User: Which surface of the bacterial S-adenosylmethionine tRNA ribosyltransferase does this nanobody cover?

Target: MTTTDDRIAETLLELARSGSLGPSFCPSDAARHLNPDDWRPLLPRVREVAGRLQRDGLIHVTQSGKAVDALSVNGPIRLSRPLH

Starting nanobody: QVQLVESGGGLVQSGDSLRLSCTASGRTSRIVQMGWYRQAPGKRRELVADIVLKRVIFYADSVKGRFTISRDNTKDTVYLQMNSLKPEDTAVYYCNARVSGTREQYWGKGTQVTVSS

In silico complex, binder last:
């Protein structure tokens, strides 16, 4: 992972574990935490990093309440702490 | 395959300290998370603290300021320093690990921590 990807991963992991945005959050929530003034360009990278964390079992990803692969679906997704 | 062995549990009085350790063995090079969960009788297993990607540390609110998780740089060993213990910290403490490329989790057998008033 690059330095920017490391910061994205840390933000995603912290948001998911703390639950500060509720039981789940969306990639735009994380992007806004990283760069409130210019967050939209980060969205593709946030989604990419979420997919990598998901593959390692470090984050849970849903769409319309169903578990999905972050990198295989279109449209909005929700991110949350991993199931145990 | 990863095996996790905990040690350091015991019976102590309120206000005492304990240090738990957990050593991973086997195919440990792909470990991406190690940490501690606990389960009191009649309750769900809850995350206490973990280290993710060797650098991101998280603590449950109930233990912040009292517990410290750390990792031995030369071993696949994590520690949980538990200070200012309270009766509500009484539980079986489980070491937990996740490995890269799979969603599988590995668990130790657990170590009992009992804090009397």
């Amino acid at each position: 992972m690059t330095t920017t990807d490391d910061r994205i991963a840390e933000t995603l992991l912290e948001l998911a574990r703390s639950g500060s945005l509720g039981p789940s959050f969306c990639p735009s929530d994380a992007a806004r935490h990283l760069n409130p003034d210019d967050w939209r360009p980060l969205l593709p990278r946030v989604r990419e990093v979420a997919g990598r964390l998901q593959r390692d079992g470090l984050i849970h990803v849903t769409q319309s309440g169903k578990a999905v692969d972050a990198l295989s679906v279109n449209g909005p997704i929700r991110l949350s702490r991993p199931l145990h | 395959q990863v095996q996790l062995v905990e040690s350091g549990g015991g019976l102590v009085q309120s206000g005492d300290s304990l240090r738990l350790s957990c050593t991973a063995s086997g195919r440990t090079s792909r470990i991406v998370q190690m940490g501690w969960y606990r389960q009191a009788p009649g309750k769900r297993r809850e995350l206490v603290a973990d280290i993710v990607l060797k650098r991101v540390i998280f603590y449950a609110d109930s233990v912040k300021g009292r517990f410290t998780i750390s990792r031995d740089n030369t071993k696949d060993t994590v520690y949980l320093q538990m200070n200012s213990l309270k009766p509500e910290d009484t539980a079986v403490y489980y070491c937990n690990a996740r490995v890269s490329g799979t969603r599988e989790q590995y668990w130790g057998k657990g170590t009992q921590v009992t804090v009397s008033s």

Advisor: It covers one face of the target's first helix, from D6 to R17, and a later helix end and loop, from Q54 to L58. The target's L13 and L58 offer hydrophobic surface among charged neighbors. CDR2 mainly meets the first helix, while CDR1 and CDR3 meet the loop region. Numbering runs sequentially along each chain, with no antibody scheme. All structures and binding outcomes here come from computational prediction, not measurement.

User: What does S29G+D50E+V99L do to the nanobody?

Advisor: It is predicted to strengthen binding and becomes the working design. In CDR2, the longer E50 keeps the salt bridge to target R17 and also rests against it. Position 29 in CDR1 makes no lasting contact, and 99 in CDR3 still only grazes target D56. Glutamate's reach may help, but no mutation is isolated.

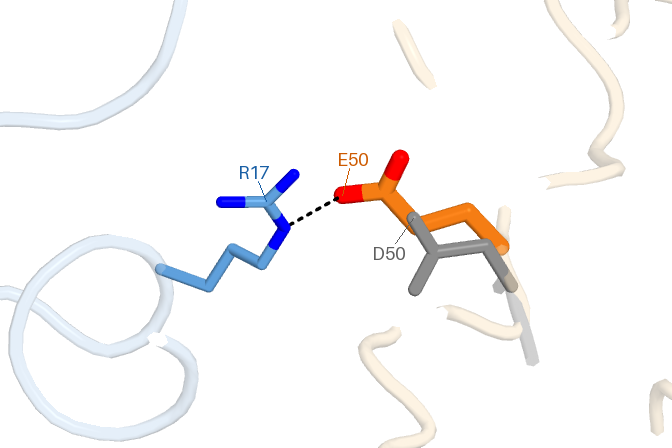
D50E beside target R17, with the old side chain gray, the new one orange and target residues blue. In every panel, a dashed line is a polar contact in that particular model; some don't hold up in repeat predictions, and the text doesn't count them.

User: What about E50D+V56P+R103A?

Advisor: Binding is predicted to weaken sharply, with no reliable placement of the nanobody. The mutations shorten the partner of target R17, put proline where valine lay against target E10 and L13, and remove the CDR3 arginine touching target G57. Proline could also distort CDR2.

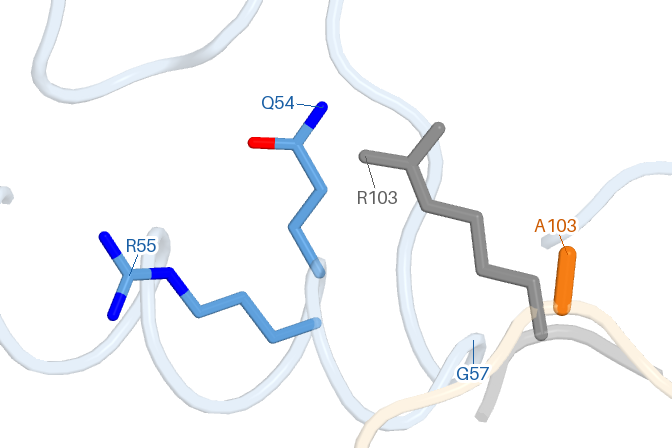
R103A overlaid on the earlier pose, with target Q54, R55 and G57.

User: And V52L alone?

Advisor: This variant is predicted to improve binding and becomes the working design. Valine touched target L13 and L58, whereas leucine reaches target R17. Its extra length plausibly suits the hydrocarbon part of that arginine, even though nanobody V56 loses contact with target L13.

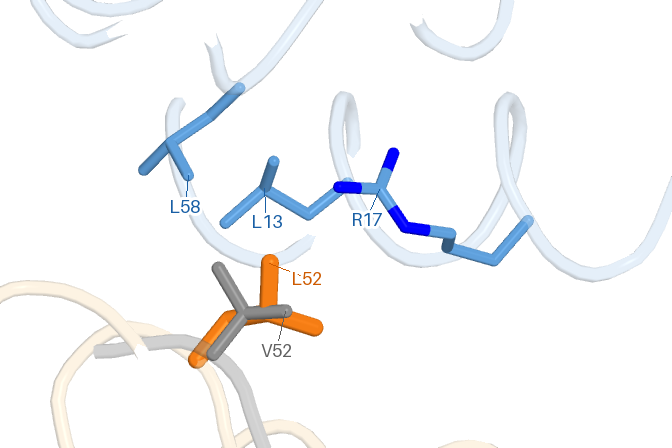
V52L with target L13, R17 and L58.

User: How does L53Y in the nanobody's CDR2 fare?

Advisor: Predicted binding is essentially unchanged, so leucine stays. Leucine touched target L13; tyrosine keeps that contact, extends to the target's D6, A9 and L53, and hydrogen-bonds to that D6. Nanobody K54 also gains a salt bridge there. The contacts don't explain why this brings no benefit.

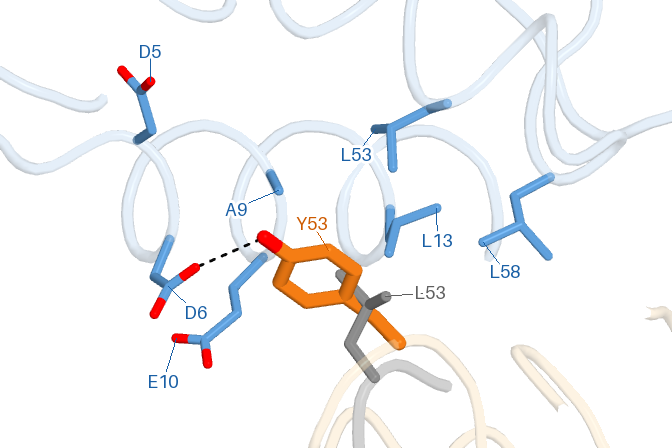
L53Y with target D6, A9, L13 and L53.

User: What happens with R55S+F58Y+T102V?

Advisor: The combination is predicted to strengthen binding and is carried forward as the working design. Nanobody position 55 gives up its salt bridge to target E10, Y58 lies against target R17 as phenylalanine did, and V102 remains peripheral. That salt bridge appears dispensable, but the contacts don't reveal the source of the gain.

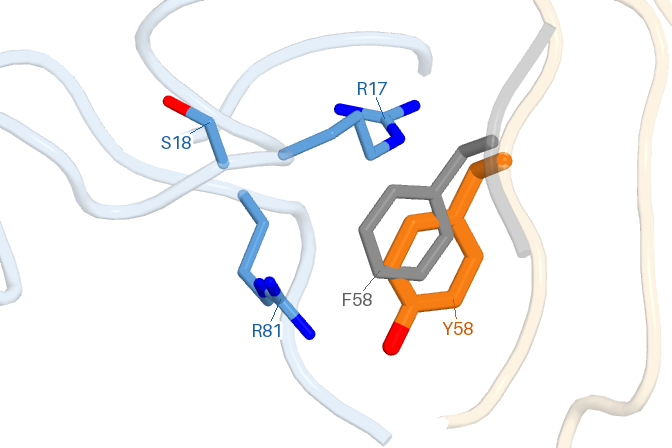
F58Y with target R17, S18 and R81.

User: How about E50L+L52P+L99F?

Advisor: These mutations are predicted to impair binding severely, and no dependable complex emerges. Leucine cannot form E50's salt bridge to target R17, and proline replaces the leucine that spanned target L13 and R17. Either could matter, as could added bulk at 99, near target D56.

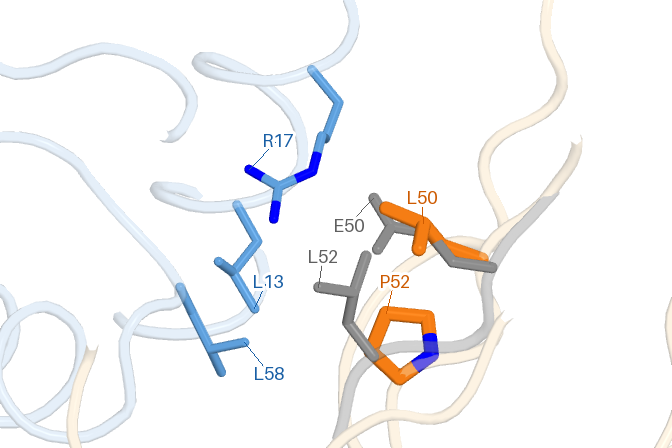
L52P+E50L overlaid on the earlier pose, with target L13, R17 and L58.

User: What does S100Y do in CDR3?

Advisor: It is predicted to weaken binding greatly. Serine hydrogen-bonded to target D56, which tyrosine only brushes. Both carry a hydroxyl, but the ring probably holds it too far from the backbone to make the same bond.

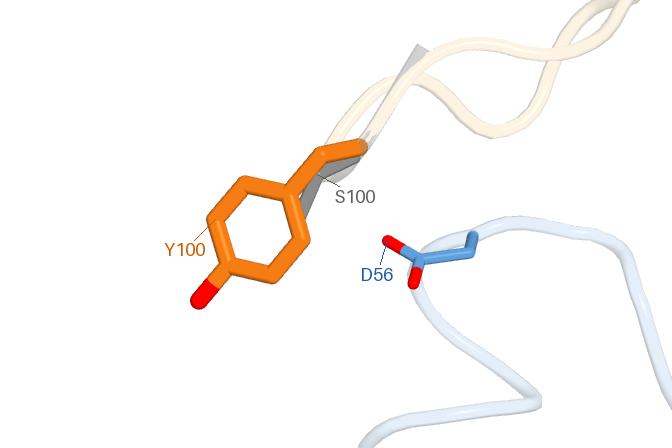
S100Y with target D56.

User: And L52Q+Y58N+R98K?

Advisor: Predicted binding is badly impaired, and the nanobody's position becomes uncertain. Polar amides replace the leucine and aromatic ring that flanked target R17. Lysine keeps the charge at 98 but lacks arginine's guanidinium group, which may matter for the hydrogen bond to the backbone of target G57.

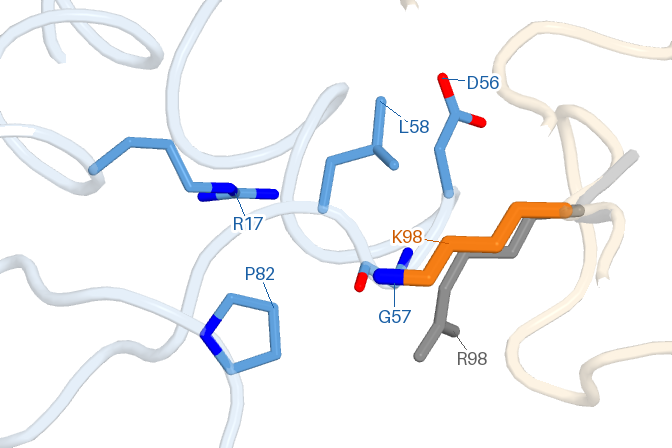
R98K overlaid on the earlier pose, with target D56, G57 and L58.

User: What comes of E50D+L99P+G101Y?

Advisor: A large weakening of binding is predicted. D50 still pairs with target R17, but P99 loses its light touch on target D56, and position 101 loses its backbone hydrogen bond to that residue. Adding proline and removing glycine may reshape CDR3, though neither is tested alone.

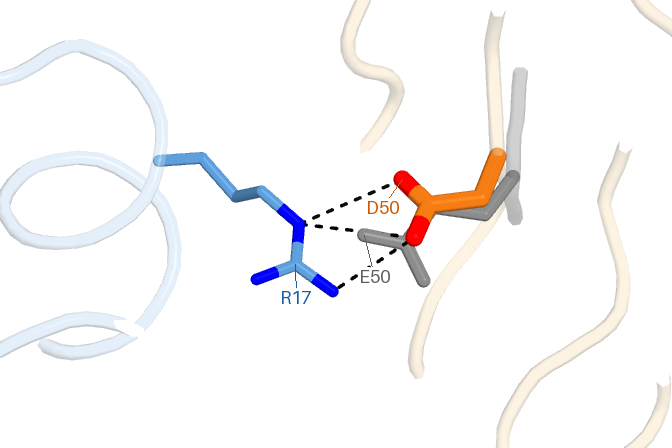
E50D with target R17.

User: How does V32K+V56H+R103D compare?

Advisor: It is predicted to impair binding heavily, leaving no trustworthy arrangement. Lysine puts a charge where CDR1's V32 touched target D56 and L58, and histidine replaces the valine against target E10 and E14. R103 forms a salt bridge with target D69 in the working design, so aspartate could turn attraction into repulsion.

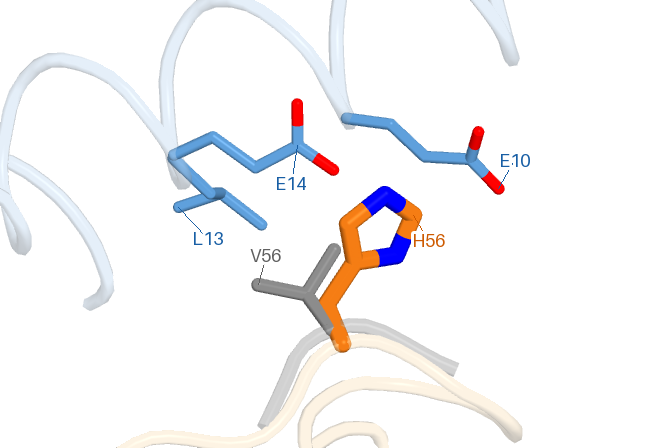
V56H overlaid on the earlier pose, with target E10, L13 and E14.

User: What about V32H+E50Y+V102Y?

Advisor: Binding is predicted to weaken drastically, and the model cannot place the nanobody with confidence. Tyrosine removes the charge paired with target R17. Rings also replace the valines at 32, against target D56 and L58, and 102, near target R55 and D56, possibly crowding that loop.

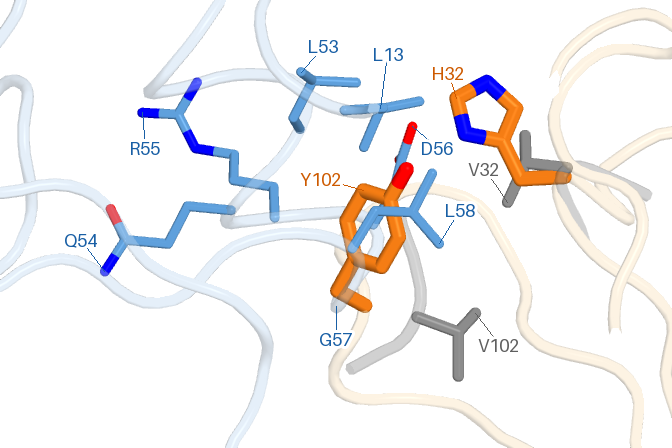
V32H+V102Y overlaid on the earlier pose, with target R55, D56 and L58.

User: What is the effect of L52Y?

Advisor: The prediction is much weaker binding. Leucine spanned target L13 and R17; tyrosine leaves R17 and meets the target's A9, L13, L53 and L58. The nanobody shifts, and its V32 and L53 lose their contacts. The ring seems too large to fit without displacing other parts of the interface.

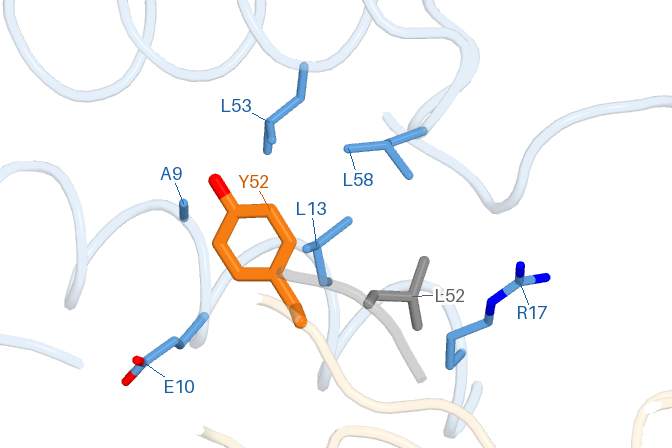
L52Y with target A9, L13, R17, L53 and L58.

User: And Y58V+R98E+L99V?

Advisor: This variant is predicted to impair binding substantially. V58 still touches target R17, but E98 cannot donate arginine's hydrogen bond to the backbone of target G57. V99 loses touch with target D56, as do nanobody V32 and the G101 backbone. The charge reversal is a plausible cause, but it isn't isolated.

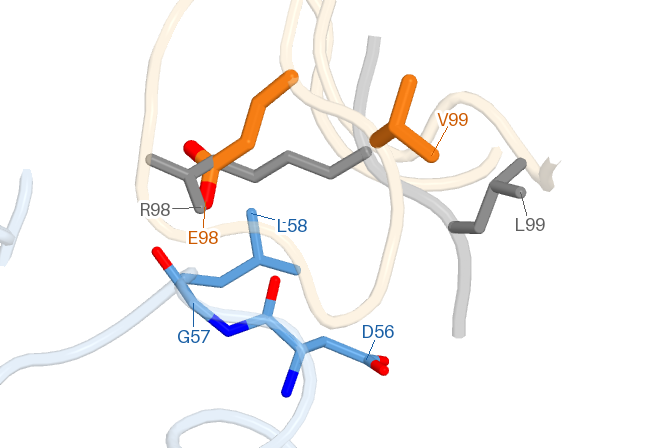
R98E+L99V with target D56, G57 and L58.

User: What does V56N do?

Advisor: It is predicted to weaken binding markedly. Valine lay against target E10 and E14, while asparagine keeps only E10. Despite their charges, these glutamates have hydrocarbon stems that may suit a compact nonpolar neighbor better than an amide.

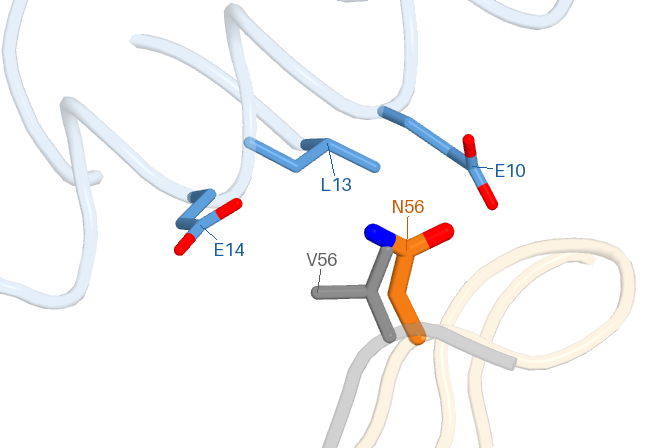
V56N with target E10, L13 and E14.

User: How does L52I+L53A+V56Y turn out?

Advisor: Predicted binding is strongly impaired. I52 trades target R17 for target L58, and A53 no longer reaches target L13. Y56 leaves target E10, touches L13 and hydrogen-bonds to E14. Those new contacts apparently don't make up for the disturbed packing.

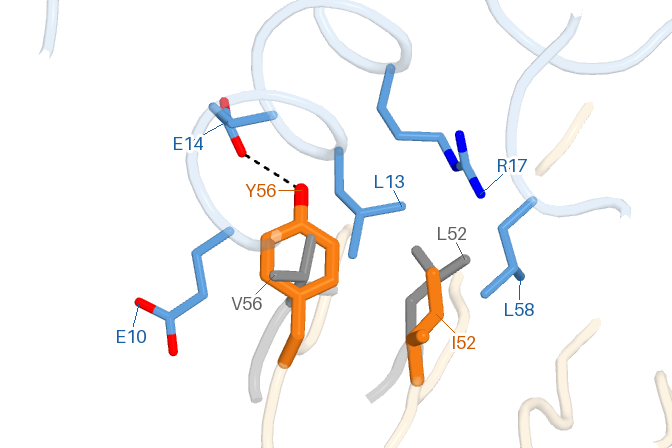
V56Y+L52I with target E10, L13, E14, R17 and L58.

User: What about Y58R?

Advisor: Binding is predicted to weaken considerably. Like tyrosine, arginine rests against target R17, but it also brings a positive charge close to target R81. Repulsion in this basic patch is a likely reason.

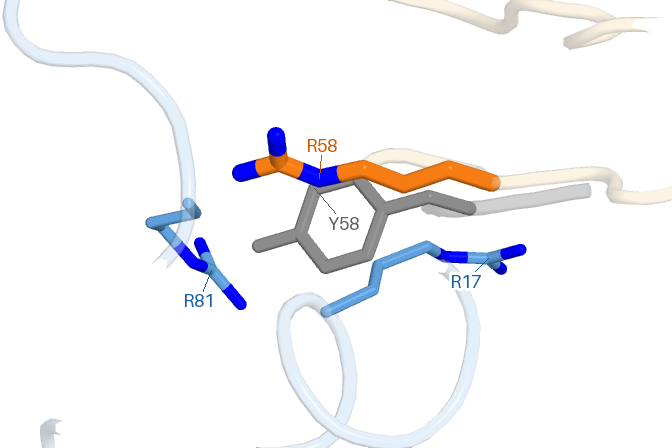
Y58R with target R17 and R81.

User: And E50D+S55R+V102S?

Advisor: The variant is predicted to weaken binding, though less drastically. D50 keeps the salt bridge to target R17, nanobody R55 restores the one to target E10, and S102 only skims the target loop. The contacts don't explain the decline.

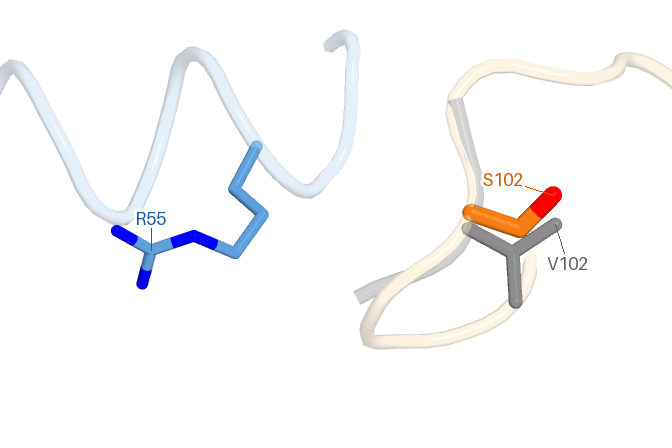
V102S with target R55.

User: Which design is best overall?

Advisor: The working design, carrying S29G+D50E+V52L+R55S+F58Y+V99L+T102V, is predicted to bind far more strongly than the start, although confidence in its interface is only moderate.

Final nanobody: QVQLVESGGGLVQSGDSLRLSCTASGRTGRIVQMGWYRQAPGKRRELVAEILLKSVIYYADSVKGRFTISRDNTKDTVYLQMNSLKPEDTAVYYCNARLSGVREQYWGKGTQVTVSS

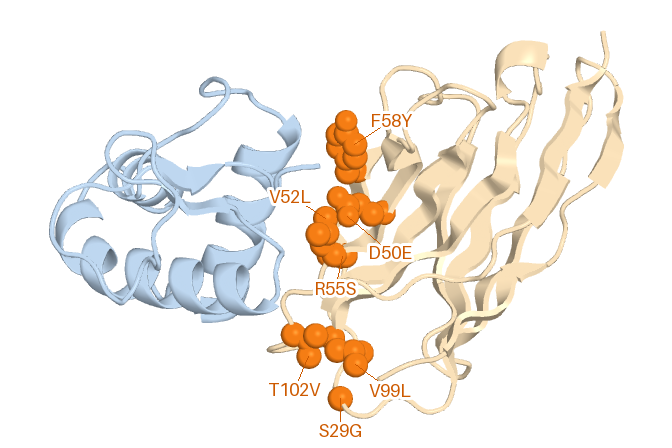
The final complex, with the target pale blue, the nanobody pale orange and side chains that differ from the start as orange spheres.

User: What does this target want from a binder?

Advisor: The predictions favor surrounding target R17 with an acid at nanobody position 50, leucine at 52 and an uncharged aromatic at 58. Glutamate looks preferable at 50, though it never changes alone. They also favor modest hydrophobic side chains: valine at 56 against target E10 and E14, valine at 32 against target L58, and leucine at 53 against target L13, where tyrosine is also tolerated.

In CDR3, they favor a small hydrogen-bonding side chain at 100 for target D56. The best design also keeps G101 bonded to target D56, R98 bonded to the target G57 backbone and R103 paired with target D69, though these are varied only in combinations.

The clearest things to avoid are tyrosine at 52 or 100, asparagine at 56 and positive charge at 58. Prolines in the binding loops are suspect too. Extra contacts or salt bridges alone do not ensure stronger predicted binding.